Interviewer: The target is a DUF861 domain-containing protein from Pseudomonadota.

Its sequence is: MIPFKLDMDRVPLDDWGTPEDIGAQSLGPAPRVAGKILFGTLDSPVSGGLYAATRGRYRVTYPFDEHATLLDGQLALTDEDNGRTVVYGPGDSWIIAAGSTIVWDIRSEGVRKSYLAVSPGAKAA

The starting minibinder is: PTLKEDLESIMRKAYPSLSGERQRVVRDFLAEKAKDPNLSVGYYRGSLRKALGDEAFNRLPFPV

Modelled complex:
Amino acid sequence: MIPFKLDMDRVPLDDWGTPEDIGAQSLGPAPRVAGKILFGTLDSPVSGGLYAATRGRYRVTYPFDEHATLLDGQLALTDEDNGRTVVYGPGDSWIIAAGSTIVWDIRSEGVRKSYLAVSPGAKAA
Amino acid sequence: PTLKEDLESIMRKAYPSLSGERQRVVRDFLAEKAKDPNLSVGYYRGSLRKALGDEAFNRLPFPV
């Protein structure tokens, strides 16, 4: 069992650099991004863990289906396919389908999420 | 494993099936890592892209 509690803001994360270092595109000054894969590996069919980003904006095309819960901060997500923006706070969750292009707008000092990612290869196999 | 360890593991697992040119990319990465223990995630990612090529690389599910 891997617990994800709202008070997990003290779990140390590994520095992943900037959005560009993980395949996203900063839309202005680059935030810092960090994370920890706690279930699976990068290339496993299913993976999950923790992710954090500092204040800023970036665009990403999702390489997987994701379910995530915001644990801390205020985040606006815009789906570029339809222009829809939703603002999330702690305890709110989303599902994003692989191939979706999303703009992350981190409106607090930082955000932290728990996530589960399902790769297209896992679904195809 | 850390994200860097996963990225290196993917390069090492792919190595036997890579072309000679792409095998050289992996060897160059390992040589650079030996010189500089603080290579960025971006450096690991860039080396992996060169080693696998765009098609295979773009299927990798980088966390975001």
């Amino acid at each position: 069992m891997i617990p994800f509690k709202l008070d997990m803001d003290r779990v140390p994360l590994d520095d992943w650099g900037t959005p560009e270092d993980i395949g996203a595109q900063s839309l202005g000054p680059a935030p810092r991004v960090a994370g920890k894969i706690l279930f699976g590996t990068l290339d496993s069919p299913v993976s999950g863990g923790l992710y954090a980003a500092t204040r800023g904006r970036y665009r990403v095309t999702y390489p997987f289906d994701e379910h995530a819960t915001l644990l801390d901060g205020q985040l606006a997500l815009t789906d570029e396919d339809n222009g829809r923006t939703v603002v999330y706070g702690p305890g709110d969750s989303w599902i994003i389908a692989a191939g979706s292009t999303i703009v992350w707008d981190i409106r607090s000092e930082g955000v932290r999420k728990s996530y589960l990612a399902v790769s297209p290869g896992a679904k195809a196999a | 494993p850390t994200l860097k360890e996963d990225l290196e593991s993917i390069m090492r697992k792919a190595y036997p099936s890579l072309s000679g040119e792409r095998q050289r990319v992996v060897r160059d990465f390992l040589a650079e890592k030996a010189k500089d223990p603080n290579l960025s995630v971006g450096y690991y990612r860039g080396s992996l892209r060169k080693a696998l090529g765009d098609e295979a690389f773009n299927r990798l599910p980088f966390p975001v």

All structures and binding effects here are computed rather than measured.

What happens to affinity when Lys13His+Val41Thr is introduced into the binder?

Designer: Predicted affinity falls sharply, and no reliable bound pose emerges. Binder Lys13 has no steady contact, while Val41 in helix 3 rests against target Trp16. A polar threonine may suit that ring poorly, though the replacements aren't separated. The start remains the working design.

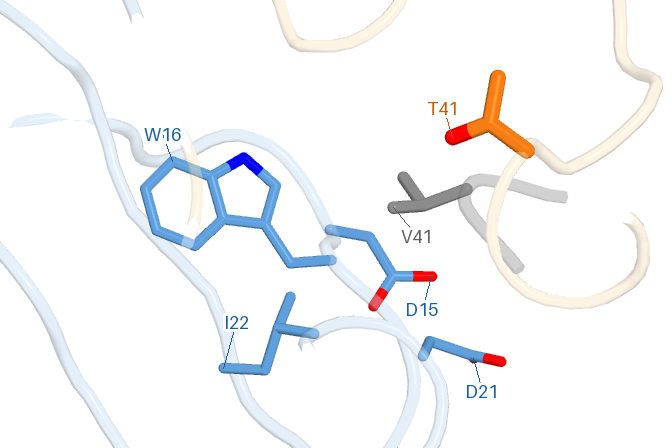
Val41Thr is overlaid on the earlier pose, with the old side chain gray, the new one orange, and target residues including Trp16 and Asp21 blue. Each close-up shows one of several predicted models, with close polar atoms joined by dashes; the discussion ignores those that don't recur across predictions.

Interviewer: Does Lys13Arg+Pro61Lys compromise recognition of the target?

Designer: No, predicted recognition improves greatly. Arg13 in helix 1 gains a salt bridge to target Asp43. In the binder's tail, where proline only made packing contacts, Lys61 hydrogen-bonds to the target backbone at Thr41, Leu42 and Ser44, and lies against Val46, Phe64 and Ala117, among others. Lysine offers both an amino group and a backbone NH that proline lacks. Either replacement could drive the gain, and both enter the working design.

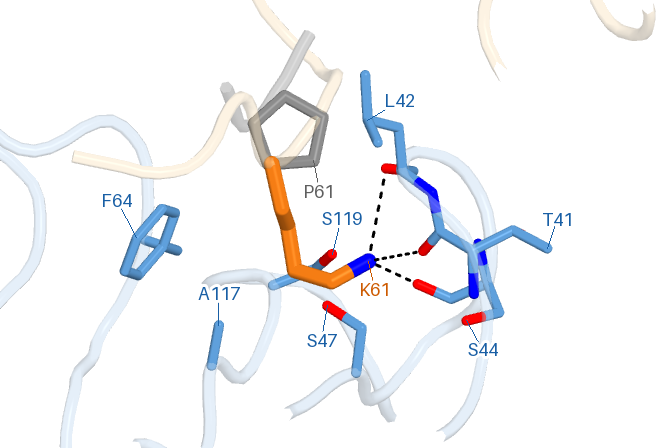
Pro61Lys is shown with target Thr41, Leu42, Ser44 and Phe64.

Interviewer: Does Lys61Ala+Val64Gly enhance binding?

Designer: No, it greatly reduces predicted binding, leaving no convincing complex. Alanine cannot make lysine's side-chain hydrogen bonds, and glycine removes the side chain that meets target Val60, Tyr62 and Phe64. Both changes plausibly loosen the tail.

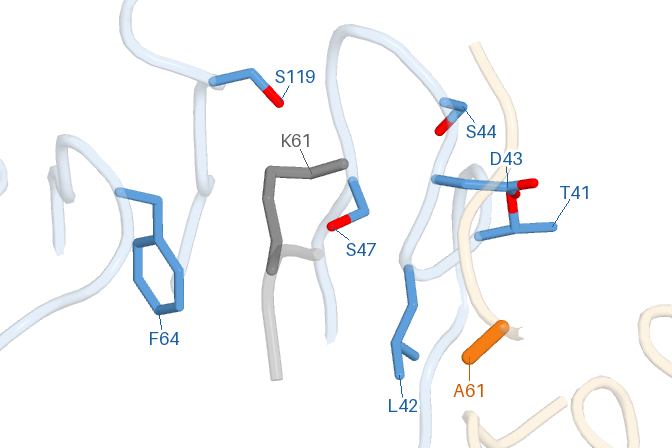
Lys61Ala is overlaid on the earlier pose beside target Leu42, Ser44 and Phe64.

Interviewer: How does Leu60Glu+Phe62Tyr affect the thermodynamic favourability of binding?

Designer: It goes down steeply in the prediction, with no dependable pose. Binder Leu60 touches target Leu42 and Asp43, so glutamate would bring negative charge beside a hydrocarbon and another acid. Binder Phe62 contacts target Ile22 and Leu42, where an added hydroxyl may also be unwelcome.

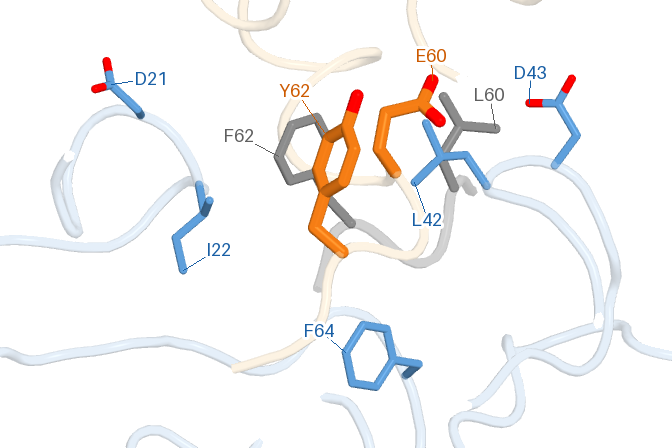
Leu60Glu+Phe62Tyr is shown with target Ile22, Leu42 and Asp43.

Interviewer: Would Pro1Ile+Lys61Ala bind less well than the working design?

Designer: Yes, it is predicted to bind far less well, and its placement is uncertain. Binder Pro1 only grazes target Ile37 and Gly40. Both variants containing Lys61Ala fare badly, which points toward the lost lysine without isolating it.

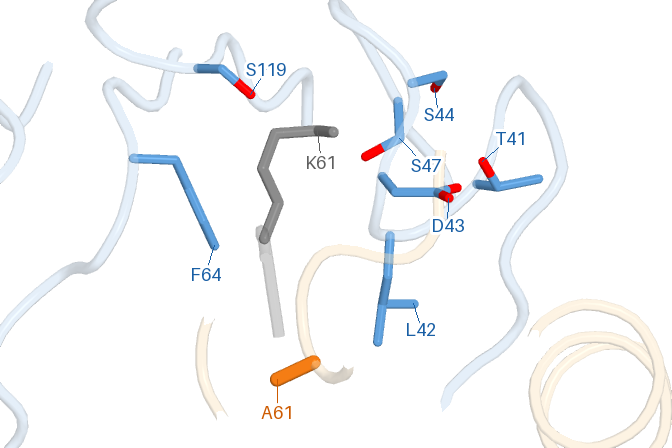
Lys61Ala is superimposed on the earlier pose near target Thr41, Leu42 and Ser119.

Interviewer: Does Leu3Lys+Arg45Trp make this a weaker binder?

Designer: Yes, much weaker by prediction, with no settled pose. Binder Leu3 sits against target Trp16 and Leu42, a hydrophobic patch unlikely to welcome a charge. Binder Arg45 lies along target Ile22 and Gly23, where a rigid tryptophan may not fit.

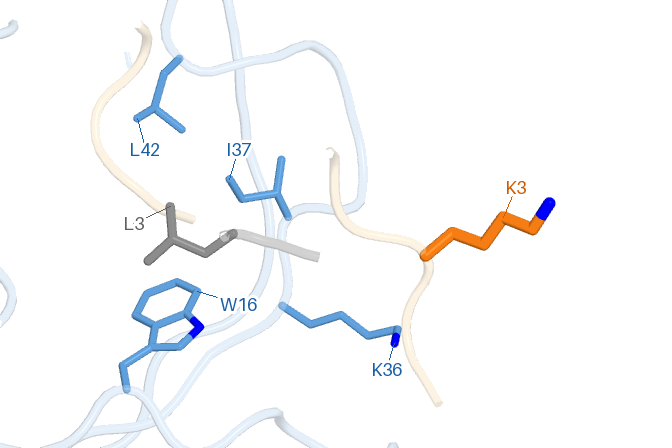
Leu3Lys is overlaid on the earlier pose beside target Trp16, Ile37 and Leu42.

Interviewer: What happens to affinity with Arg45Lys+Pro63Asp?

Designer: Computed affinity falls a long way, and no clear binding arrangement remains. Lysine keeps the charge at position 45, so I suspect the aspartate more. It replaces a binder proline nestled against target Trp16, Ile37 and Leu42 with a charged, more flexible residue.

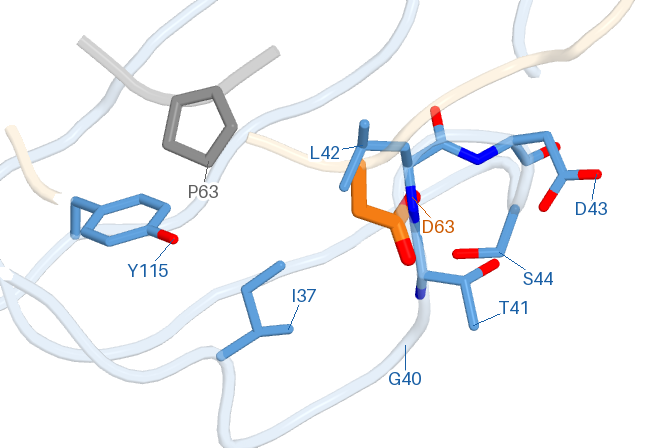
Pro63Asp is overlaid on the earlier pose near target Ile37, Leu42 and Tyr115.

Interviewer: Does Leu3Met+Val64Met compromise recognition?

Designer: Yes, predicted recognition is badly compromised, without a trustworthy pose. Binder Leu3 contacts target Trp16 and Leu42, and binder Val64 contacts target Val60, Tyr62 and Phe64. Both positions stay hydrophobic, so shape may matter at one or both.

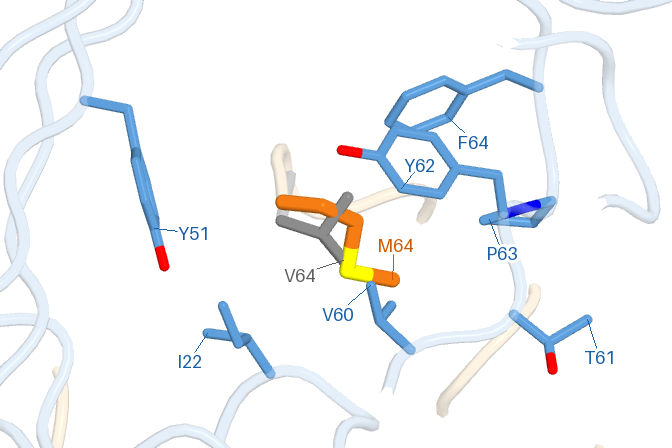
Val64Met is shown with target Val60, Tyr62 and Phe64.

Interviewer: Does Pro1Gln+Ala31Val enhance binding?

Designer: No, modelled binding is much reduced. Gln1 loses proline's faint touch on target Ile37 and Gly40, and position 31 in helix 2 has no steady contact either way. Elsewhere, the tail gains some packing, but binder Asp6 loses its contact with target Thr41 and its hydrogen bond to the Leu42 backbone. The effect may be indirect, since contacts at the replaced positions explain little.

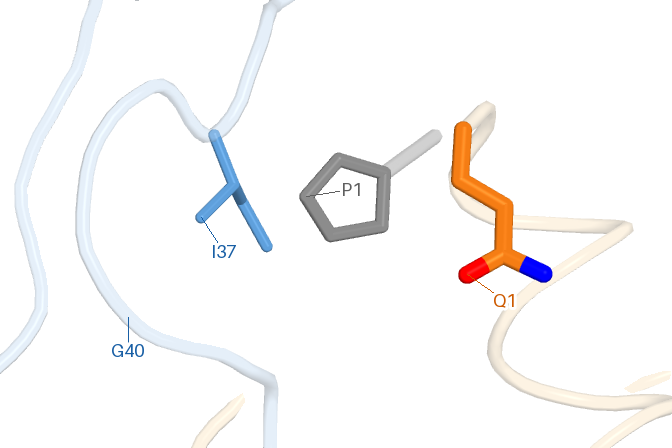
Pro1Gln is shown with target Ile37 and Gly40.

Interviewer: How is the favourability of binding affected by Arg13Glu+Arg45Asn?

Designer: It is predicted to go down heavily, and the binder has no well-defined placement. Glutamate would turn the salt bridge with target Asp43 into a repulsion, while asparagine may be too short to cover target Ile22 and Gly23.

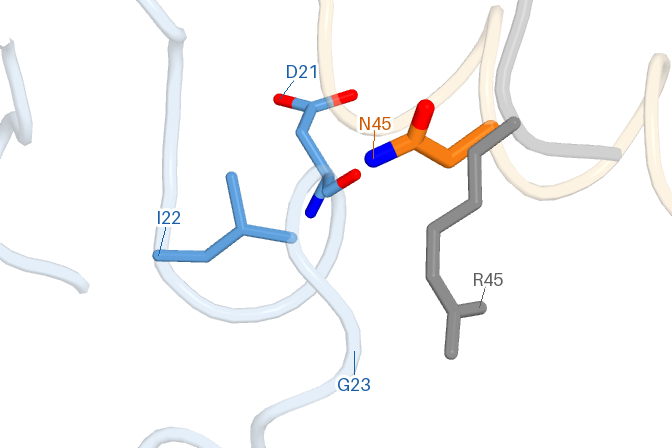
Arg45Asn is overlaid on the earlier pose beside target Asp21, Ile22 and Gly23.

Interviewer: Would Ile10Gly+Arg59Met bind less well than the working design?

Designer: Yes, far less well, as modelled. Gly10 loses isoleucine's contact with target Asp43 and may destabilize helix 1. Position 59 only brushes the target before and after. Binder Asp6 again loses its hydrogen bond to target Leu42, and extra tail packing apparently doesn't compensate.

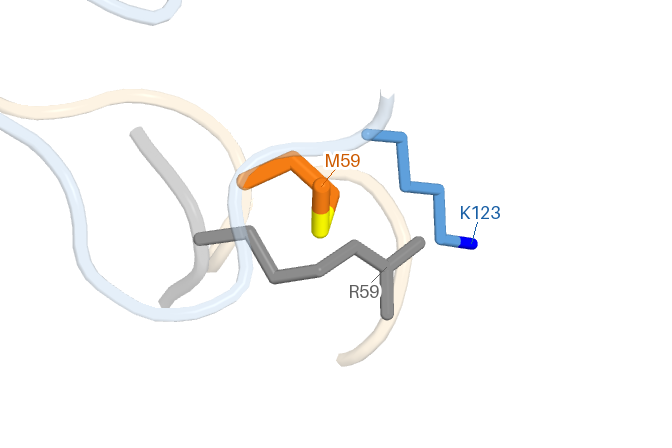
Arg59Met is shown with target Lys123.

Interviewer: Can you tell me whether Leu7Met+Val64Met makes a weaker binder?

Designer: Not weaker; it is predicted to be stronger, and becomes the working design. Met7 touches target Leu42 more lightly than leucine did. Met64 keeps valine's contacts, including a backbone hydrogen bond to target Lys113, and also reaches target Pro63. The binder's own Pro63 trades target Leu42 for Tyr115. Neither replacement earns sole credit, but Met64 is accommodated here, which casts suspicion on Leu3Met in the earlier pairing.

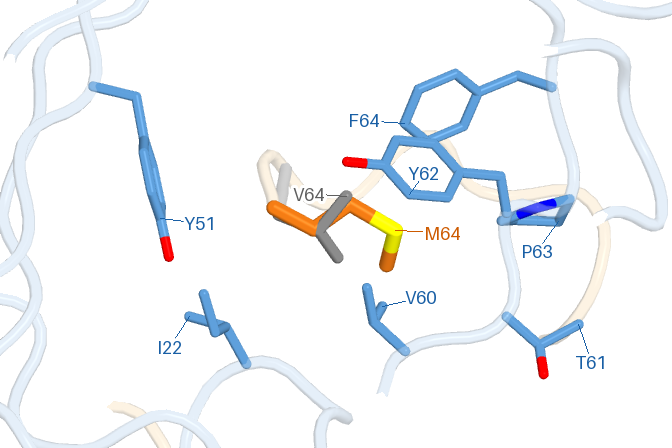
Val64Met is shown among target Val60, Tyr62, Pro63 and Phe64.

Interviewer: What happens to affinity with Leu60Ile+Phe62Ile?

Designer: Predicted affinity rises, and both replacements join the working design. Ile60 keeps leucine's contacts with target Leu42 and Asp43, while position 62 shifts from target Leu42 to Ile22. Side chains branched near the backbone may fit these surfaces better or stiffen the tail.

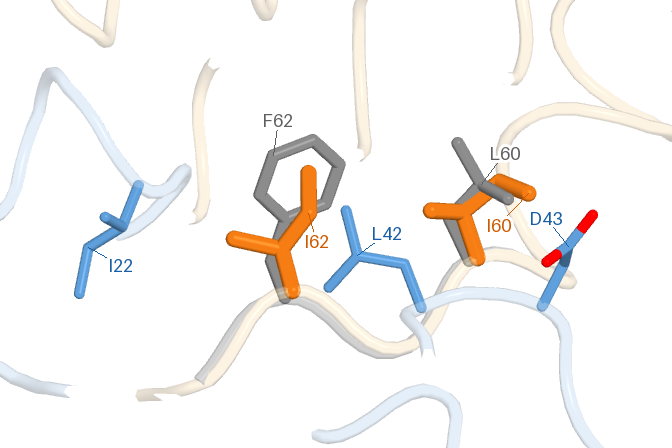
Leu60Ile+Phe62Ile is shown with target Ile22, Leu42 and Asp43.

Interviewer: Does Met7Ile+Met64Val compromise recognition?

Designer: No, predicted recognition is about the same. Position 7 still skims target Leu42. Val64 retains target Val60, Tyr62 and Lys113 as partners, exchanging Pro63 and Phe64 for Ile22. Either side chain seems acceptable there, and the working design keeps both methionines.

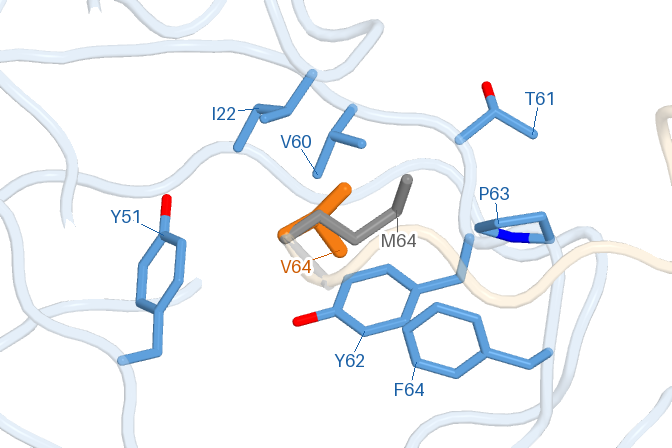
Met64Val is shown with target Ile22, Val60 and Tyr62.

Interviewer: Does Asp6Val+Lys61Phe enhance binding?

Designer: No, expected binding drops sharply, with no credible pose. Binder Asp6 hydrogen-bonds to the backbone of target Leu42, and Lys61 bonds to target Leu42, Ser44 and Ser119. Neither new side chain can form such bonds, which probably outweighs any relief from removing an acid near target Asp43.

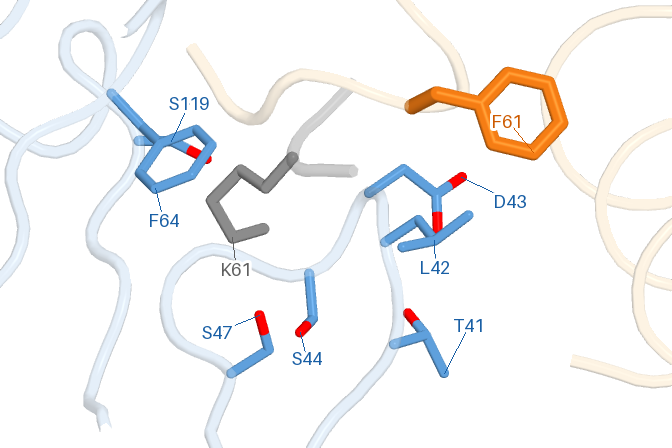
Lys61Phe is overlaid on the earlier pose beside target Leu42, Ser44 and Ser119.

Interviewer: How does Arg45Tyr+Ile60Leu affect the favourability of binding?

Designer: It goes down in the prediction. Tyr45 still meets target Ile22 and Gly23, and Leu60 still meets target Leu42 and Asp43. Binder Lys61 loses packing against target Ser119 while its neighbours gain some elsewhere, so the contacts don't clearly explain the decline.

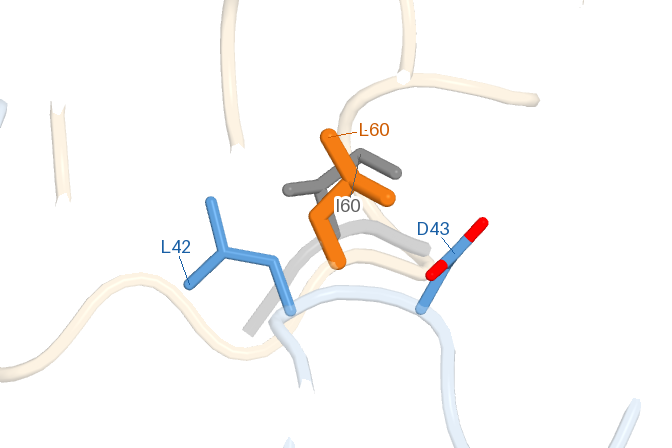
Ile60Leu is shown with target Leu42 and Asp43.

Interviewer: Would Ile60Leu+Met64Phe bind less well than the working design?

Designer: Yes, it is expected to bind far less well, and no reliable complex emerges. Earlier designs hold a pose with Leu60, so phenylalanine is the likelier cause. Its rigid ring may not fit where methionine lies against target Val60, Tyr62, Pro63 and Phe64.

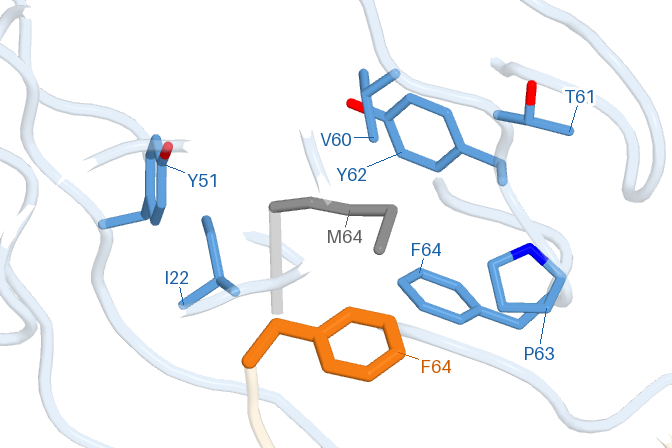
Met64Phe is overlaid on the earlier pose near target Val60, Tyr62 and Phe64.

Interviewer: Does Arg13Thr+Gly42Arg make this a weaker binder?

Designer: Yes, a much weaker one by prediction, with its pose unresolved. Threonine cannot keep the salt bridge to target Asp43. Binder Gly42 hydrogen-bonds through its backbone to target Asp21, and arginine may obstruct that close approach despite its complementary charge.

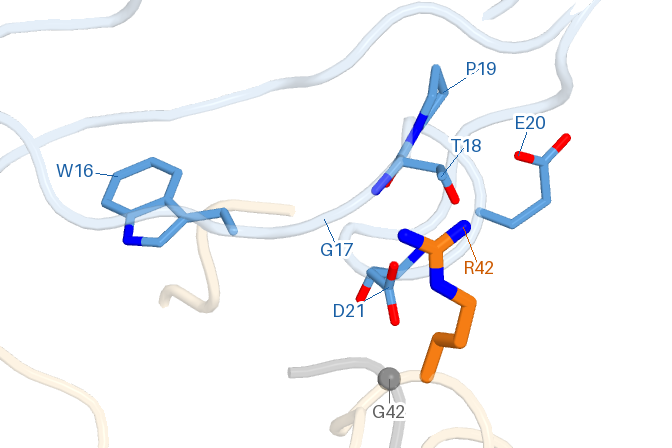
Gly42Arg is overlaid on the earlier pose beside target Trp16, Glu20 and Asp21.

Interviewer: Which design ranks best overall?

Designer: The one carrying Leu7Met+Lys13Arg+Leu60Ile+Pro61Lys+Phe62Ile+Val64Met, which has a confidently modelled interface and is predicted to bind far better than the start.

Its sequence is: PTLKEDMESIMRRAYPSLSGERQRVVRDFLAEKAKDPNLSVGYYRGSLRKALGDEAFNRIKIPM

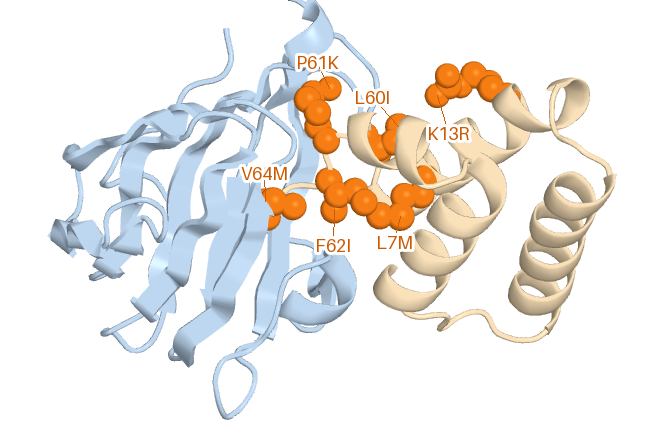
The whole complex shows the target in pale blue and the binder in pale orange, with side chains that differ from the start as orange spheres.

Interviewer: What does this target want from a binder?

Designer: The replacements come in pairs, so individual preferences are inferences. In the binder's tail, the predictions favor Lys61, hydrogen-bonded to the target backbone at Leu42 and Ser44, with nonpolar residues around it. These are Ile60 against target Leu42 and Asp43, Ile62 against target Ile22, Pro63 against target Trp16 and Tyr115, and methionine or valine at 64 against target Val60 and Tyr62.

In helix 1, they favor hydrophobic Leu3 and Ile10 around target Leu42, Asp6 bonding to that residue's backbone, and positive Arg13 opposite target Asp43. In helix 3, they favor Val41 on target Trp16, tiny Gly42 beside target Asp21, and long Arg45 along target Ile22.

The predictions disfavor variants that remove Lys61, put acids at binder positions 13 or 60, bring charge to positions 3 or 63, or add bulky residues such as arginine at 42 or phenylalanine at 64.